# Nanobody substitutions against a Caloramator protein

The nanobody covers a surface of strands, neighbouring loops and part of a helix on the putative Se/S carrier protein-like domain-containing protein from Caloramator. All structures and effects on binding described here come from computational prediction, not from experiments.

Target sequence: MEYIIVTFESTNFAIQAESVLKSRNLNIQIIPTPREITLSCGISILTQIENLNEIDELVKLGKIRIKEVYKYVKDEVKTLERLRP

Starting nanobody: QVQLQESGGGLVQAGGSLRLSCAASERIDSFLAMGWFRQGPGKEREFAAAIIIPIDITYYADSVKGRFTISRDNDKNTVYLQMNSLKPDDTAVYYCAAQRKSSYGGIYSESLYDYWGQGTQVTVSS

Co-folded model of the target and the binder:
């Protein structure tokens, strides 16, 4: 099972995203932003990569605002920079 | 009911090392996070380290960063705390804890952990 980490510009954006994603019954967890990821607020969303398309749709619809999406490889965190609002 | 059992505590001289183990009664991949808290003499229980089980991301209190390493072995349903360069101030009862879900950056607050072990004493002599 592959996971993604979604980062935010602010805590308010993260809280809004949590609310919207939970209302759509997506399995998400709140985690502290990993230390390898800089220039983001201190909380992030952990979820399964299968949710990425719906997250991207919500960003395009203006329902949530995210900063970056990262895919985790077991021995390091890698960047998936192709997701933009 | 989930049971967590700590082991590996004991008496060690300053500068020494210990490895704590925490065995869970069910598969640890059912948890979001597992971690270690500690309570020194006359002090409140405080966060020491945690690991996000699905993705192996680790977090440490500033007081132990660089000296302690948290890790896990899913096959043994066990989380470890490797403690190096031990100081007398590390003397405490160390508790293993686990949570299935967190809210709002919740790996640091003990109130967010649902399952707790009984604790294992670590004593660091000078």
């Amino acid at each position: 099972m592959e996971y993604i980490i979604v980062t935010f510009e602010s805590t308010n954006f993260a809280i809004q995203a949590e609310s919207v994603l939970k209302s759509r019954n997506l399995n998400i967890q709140i985690i502290p932003t990993p230390r390898e990821i800089t220039l983001s607020c201190g909380i992030s969303i952990l979820t399964q990569i299968e949710n990425l398309n719906e997250i991207d749709e919500l960003v395009k619809l203006g329902k949530i605002r995210i900063k970056e999406v990262y895919k985790y490889v077991k021995d390091e965190v890698k960047t998936l920079e192709r997701l933009r609002p | 009911q989930v049971q967590l059992q700590e082991s590996g505590g004991g008496l060690v001289q300053a500068g020494g090392s210990l490895r704590l183990s925490c065995a869970a009664s069910e598969r640890i991949d059912s948890f979001l996070a597992m971690g270690w808290f500690r309570q020194g003499p006359g002090k409140e229980r405080e966060f020491a380290a945690a690991i996000i089980i699905p993705i192996d991301i680790t977090y440490y209190a500033d007081s132990v960063k660089g000296r302690f390493t948290i890790s896990r072995d899913n096959d043994k349903n066990t989380v470890y705390l490797q403690m190096n360069s031990l100081k007398p101030d590390d003397t405490a009862v160390y508790y293993c804890a686990a949570q299935r879900k967190s809210s709002y950056g919740g790996i640091y607050s003990e109130s967010l952990y649902d399952y707790w072990g009984q604790g294992t004493q670590v004593t660091v002599s000078s």

Numbering runs sequentially along each chain, and residues belong to the binder unless marked as the target's. Initially, CDR2 covers target Tyr3, Leu46 and Tyr72, CDR1 meets target Gln29, and CDR3 reaches target Ile15 and Glu18 on the helix. Each design is made from, and compared with, the working design, the best so far.

## Design 1

What does Leu32→Phe + Ile57→Met + Ser109→Asp do?

Predicted affinity is about the same, so the start remains the working design. Phe32 adds target Ile31 to its Gln29 contact, Met57 keeps target Pro34 and Tyr72, and position 109 stays unengaged. Lost packing on target Tyr3 by Pro54, and on target Ile5 by Ile55, may offset the gains.

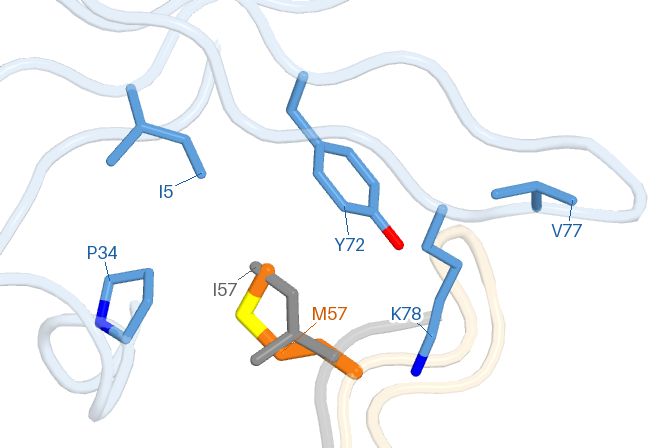
Ile57→Met, old side chain gray and new orange, with target Ile5, Pro34 and Tyr72 in blue. The close-ups each come from a single predicted structure, whose polar contacts are dashed; only those that persist from model to model count as bonds in the text.

## Design 2

How does Ile52→Thr + Tyr59→Gln + Lys101→Gly fare?

It ranks far lower, and the binder cannot be placed reliably. Beforehand, Ile52 rests on target Ile31, Tyr59 covers target Pro32 and hydrogen-bonds to its backbone, and Lys101 only grazes the target. Smaller polar residues at 52 and 59 probably cover this nonpolar stretch poorly.

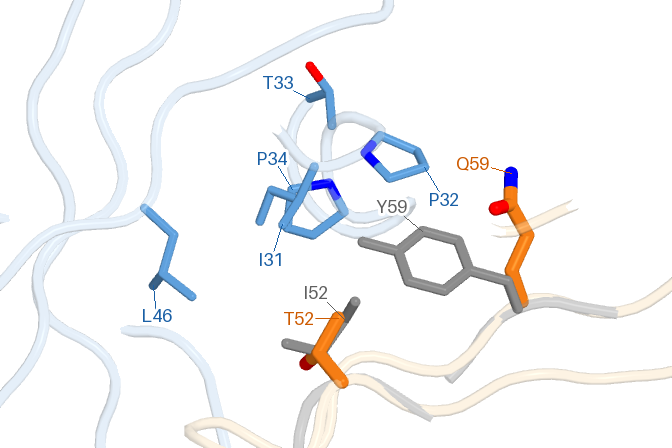
Tyr59→Gln and Ile52→Thr, overlaid on the earlier pose, with target Ile31 and Pro32.

## Design 3

What follows from Leu32→Tyr + Arg100→Ser + Tyr104→Asp?

Predicted affinity decreases, and the pose is uncertain. Leu32 and, marginally, Arg100 originally touch target Gln29, while Tyr104 lies against the helix and hydrogen-bonds to target Glu18. Aspartate could repel that glutamate, though its effect is not isolated.

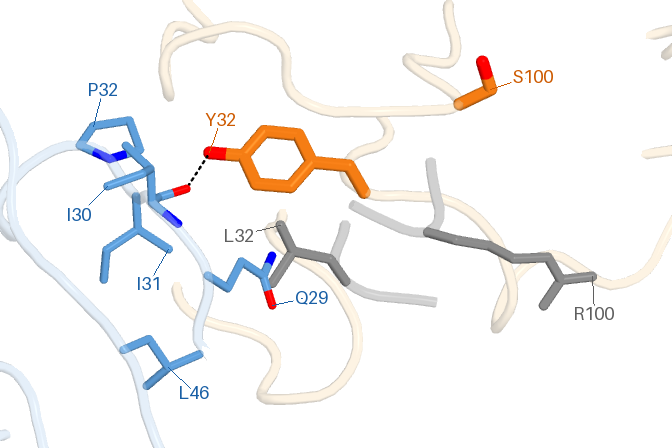
Leu32→Tyr and Arg100→Ser with target Gln29 and Ile31.

## Design 4

Where does Pro54→Tyr + Ser102→Leu + Gly105→Phe rank?

It scores far below the working design, without a dependable pose. Pro54 ordinarily meets target Tyr3, Ser102 hydrogen-bonds to target Gln29 and Ile30, and Gly105 skims target Ile30 and Ile43. Leucine removes a hydroxyl, and all three larger residues may crowd the interface.

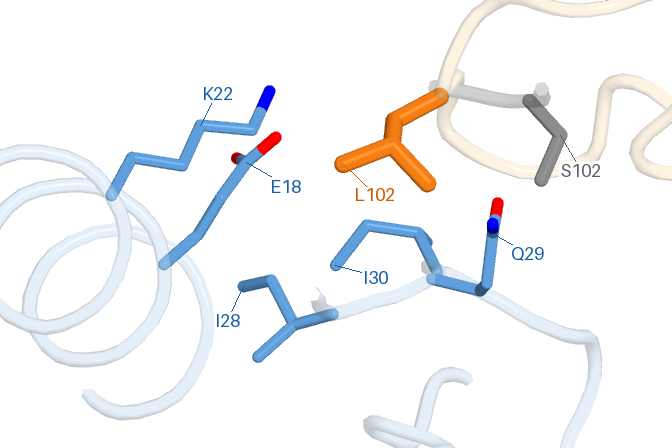
Ser102→Leu with target Glu18, Gln29 and Ile30.

## Design 5

What does Arg100→Lys do alone?

The ranking hardly moves. Arginine only brushes target Gln29, and lysine keeps the charge without a lasting contact, suggesting that arginine's particular shape matters little.

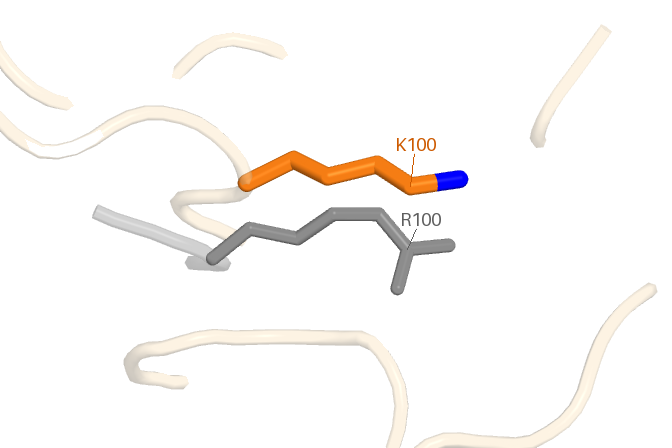
Arg100→Lys, with no target residue close enough to draw.

## Design 6

How does Leu32→Phe + Gln99→Leu + Ser103→Thr compare?

The modelled interface improves, and this becomes the working design. Phe32 spans target Gln29 and Ile31, where leucine reaches only the former. Position 99 still has no steady contact, and 103 still grazes target Ile30. The broader ring may help, but it also appears in Design 1 without a net gain, so contacts alone do not explain the result.

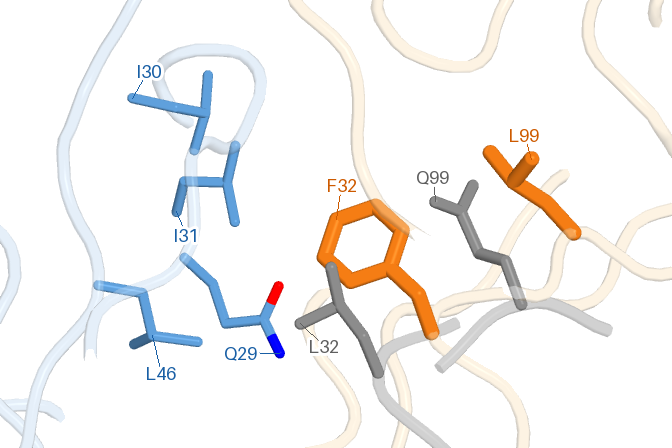
Leu32→Phe and Gln99→Leu with target Gln29 and Ile31.

## Design 7

What comes of Pro54→Ile + Ile57→Phe + Thr103→Ser?

It scores about level and is not kept. Position 54 trades a glancing touch on target Tyr3 for packing on target Leu46 and a backbone hydrogen bond to target Lys74. Phe57 extends from target Tyr72 to Ile5, Pro34 and Leu80, while 103 stays peripheral. Additional contacts need not raise predicted affinity.

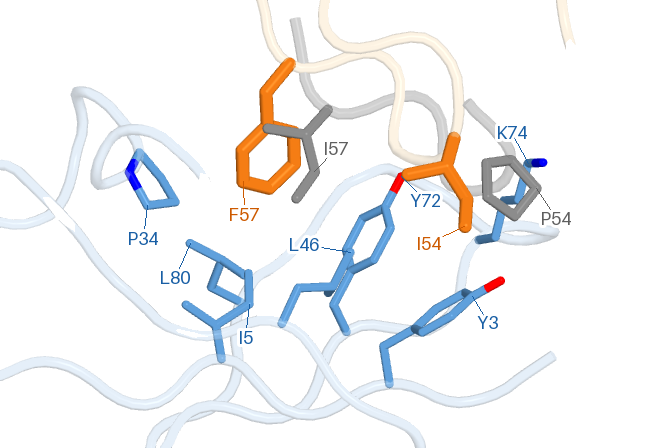
Ile57→Phe and Pro54→Ile with target Ile5, Leu46 and Tyr72.

## Design 8

What is the effect of Ile57→Arg?

Predicted affinity is far lower, and no reliable pose emerges. Isoleucine rests against target Tyr72 in a largely hydrophobic patch. Arginine probably brings its charge where too little compensates for the loss of surrounding water.

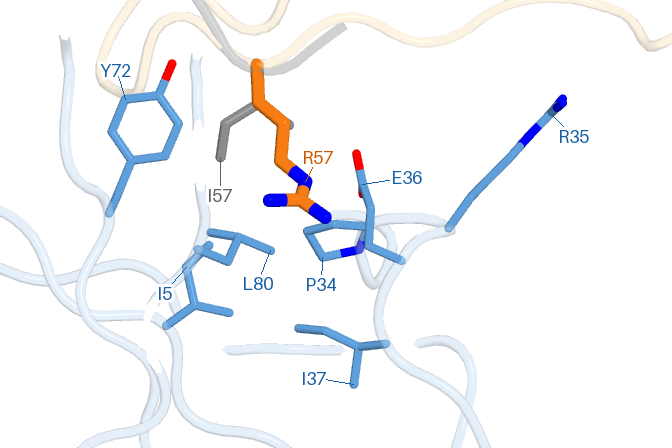
Ile57→Arg, overlaid on the earlier pose, with target Pro34, Arg35 and Tyr72.

## Design 9

How does Asp56→Ile + Ile57→Lys + Tyr59→Ile fare?

It ranks far lower, with its placement unresolved. The substitutions remove Asp56's salt bridge to target Lys74 and Tyr59's hydrogen bond to target Pro32, and again put a charge at 57. Any of these could contribute.

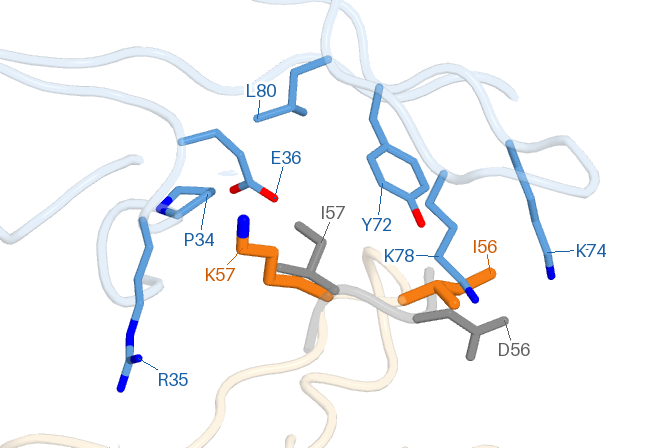
Ile57→Lys and Asp56→Ile, overlaid on the earlier pose, with target Tyr72 and Lys74.

## Design 10

What does Pro54→Leu do alone?

Predicted affinity increases, and Leu54 joins the working design. Proline scarcely reaches target Tyr3, whereas leucine packs against it. The longer nonpolar side chain plausibly buries more of the ring, and removing proline may also relax the loop.

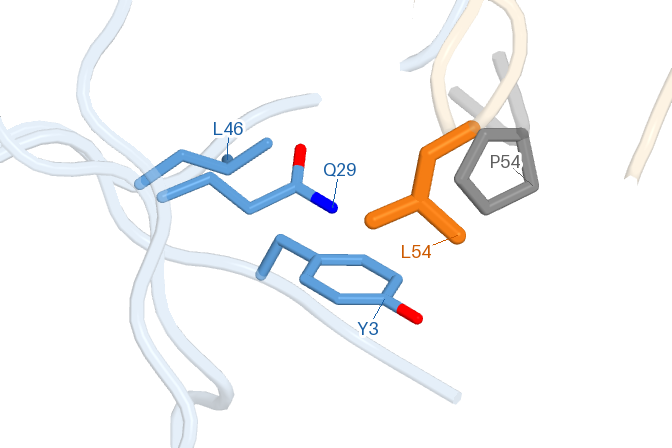
Pro54→Leu with target Tyr3, Gln29 and Leu46.

## Design 11

Where does Lys101→Arg rank?

It roughly ties with the working design, so lysine stays. Neither side chain contacts the target steadily, and both are positive, which probably explains the indifference.

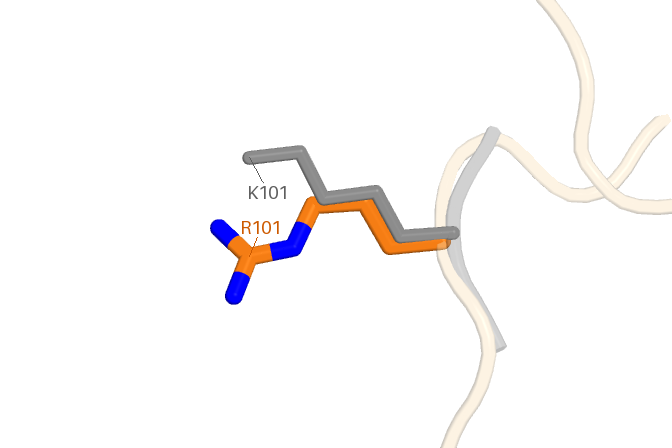
Lys101→Arg, with no target residue near enough to show.

## Design 12

What follows from Ile57→Met + Ile107→Val + Leu112→Asp?

This design ranks higher, and all three substitutions are carried forward. Flexible, nonpolar Met57 keeps target Pro34 and Tyr72 and adds target Ile5. Val107 retains packing on target Pro32, and 112 remains unengaged. Elsewhere, Ile52 gains contact with target Ile31, and Tyr108 with target Pro32. Better hydrophobic fit is plausible, but Met57, also present in Design 1, cannot take sole credit.

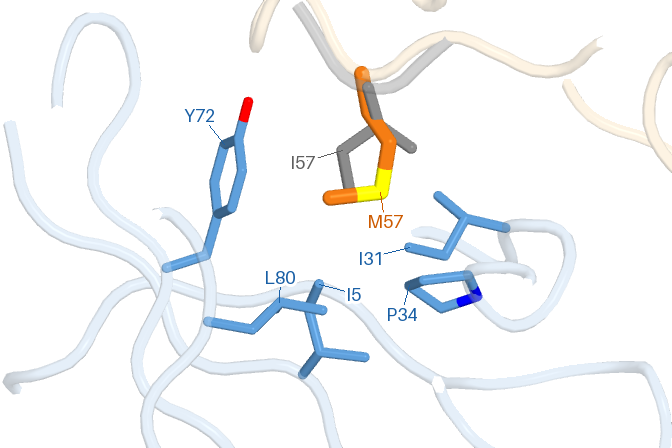
Ile57→Met with target Ile5, Pro34 and Tyr72.

## Design 13

What is the effect of Tyr104→Pro?

The modelled interface deteriorates sharply. Tyrosine covers target Ile15, Glu18, Ile30 and Ile43 and hydrogen-bonds to the glutamate, whereas proline merely brushes target Ile43. Asp62's salt bridge to target Arg35 also disappears. This site appears to suit a large ring with a polar tip.

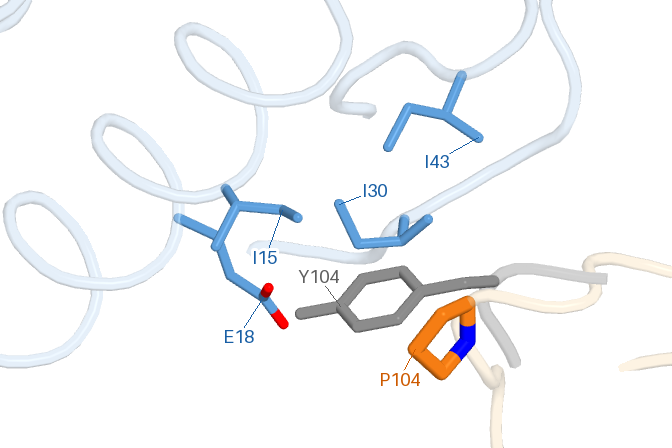
Tyr104→Pro with target Ile15, Glu18, Ile30 and Ile43.

## Design 14

How does Leu54→Tyr + Ile55→Trp + Tyr104→Lys compare?

It scores far below the working design. Tyr54 leaves target Tyr3. Trp55 loses isoleucine's packing and backbone hydrogen bond with target Tyr72 and spreads toward target Asn27 and Thr47, suggesting that bulk displaces CDR2. Lys104 forms a salt bridge with target Glu18 but gives up target Ile15 and Ile43.

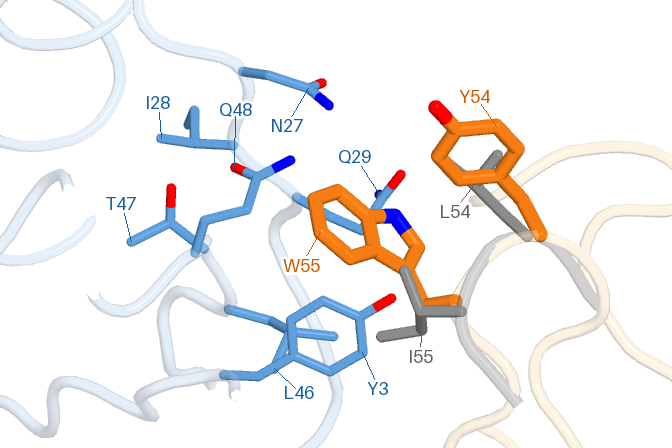
Ile55→Trp and Leu54→Tyr, with the old binder overlaid on the new pose, near target Tyr3, Asn27 and Leu46.

## Design 15

What comes of Phe32→Gln + Ile52→Met + Ser102→Tyr?

Predicted affinity decreases greatly. Gln32 loses target Ile31, while Met52 keeps it and adds target Pro32. Tyr102 replaces serine's hydrogen bond to the target Ile30 backbone with packing along that strand, and Tyr108 loses target Pro32. The new packing apparently cannot repay these losses.

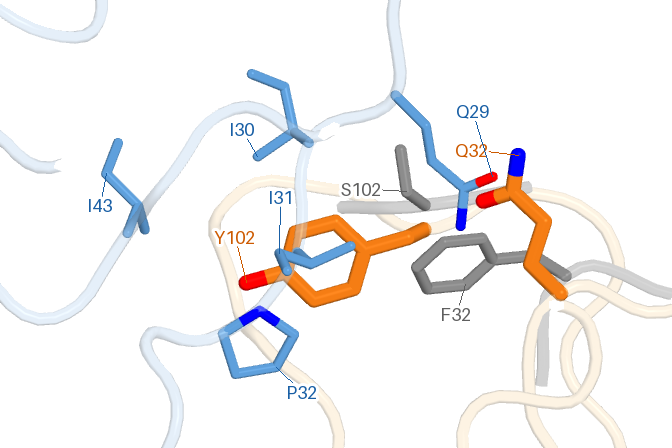
Ser102→Tyr and Phe32→Gln with target Gln29 through Pro32.

## Design 16

What does Leu54→Phe + Ile55→Leu + Tyr108→Phe do?

Predicted affinity is lower. Phe54 adds target Leu46 and a backbone hydrogen bond to target Lys74, Leu55 adds target Ile31, and Phe108 keeps target Pro32. However, Ser102 and Tyr104 lose their hydrogen bonds, and Tyr104 leaves target Ile15. Gains in CDR2 may come at the expense of CDR3's fit.

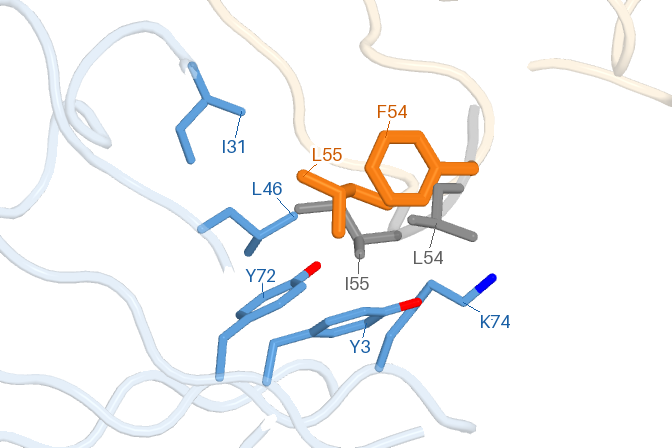
Ile55→Leu and Leu54→Phe with target Tyr3, Ile31 and Leu46.

## What this target wants

Design 12 is the overall best, ranking far above the start with a moderately confident predicted interface. It carries Leu32→Phe + Pro54→Leu + Ile57→Met + Gln99→Leu + Ser103→Thr + Ile107→Val + Leu112→Asp.

Final sequence: QVQLQESGGGLVQAGGSLRLSCAASERIDSFFAMGWFRQGPGKEREFAAAIIILIDMTYYADSVKGRFTISRDNDKNTVYLQMNSLKPDDTAVYYCAALRKSTYGGVYSESDYDYWGQGTQVTVSS

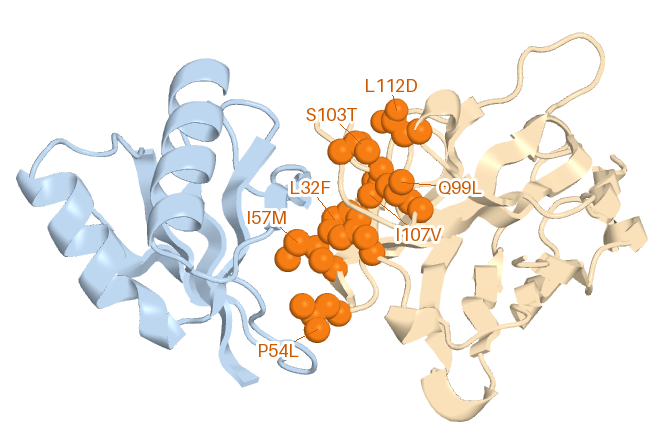
The final complex, target pale blue and binder pale orange, with substituted side chains as orange spheres.

The predictions favor a hydrophobic CDR2, with Leu54, Ile55 and Met57 covering target Tyr3, Ile5, Pro34, Leu46 and Tyr72. Phe32 and Ile52 supply nonpolar cover for target Ile31, as Tyr59, Val107 and Tyr108 do for target Pro32. In CDR3, they favor a small hydrogen-bonding serine at 102 and tyrosine at 104 against the helix.

Single substitutions give the clearest predicted guidance: prefer leucine to proline at 54, and avoid arginine at 57 and proline at 104. Combined substitutions suggest, less firmly, avoiding aromatic bulk at 54 and 55, large residues at 102, charge at 104 and replacement of Tyr59.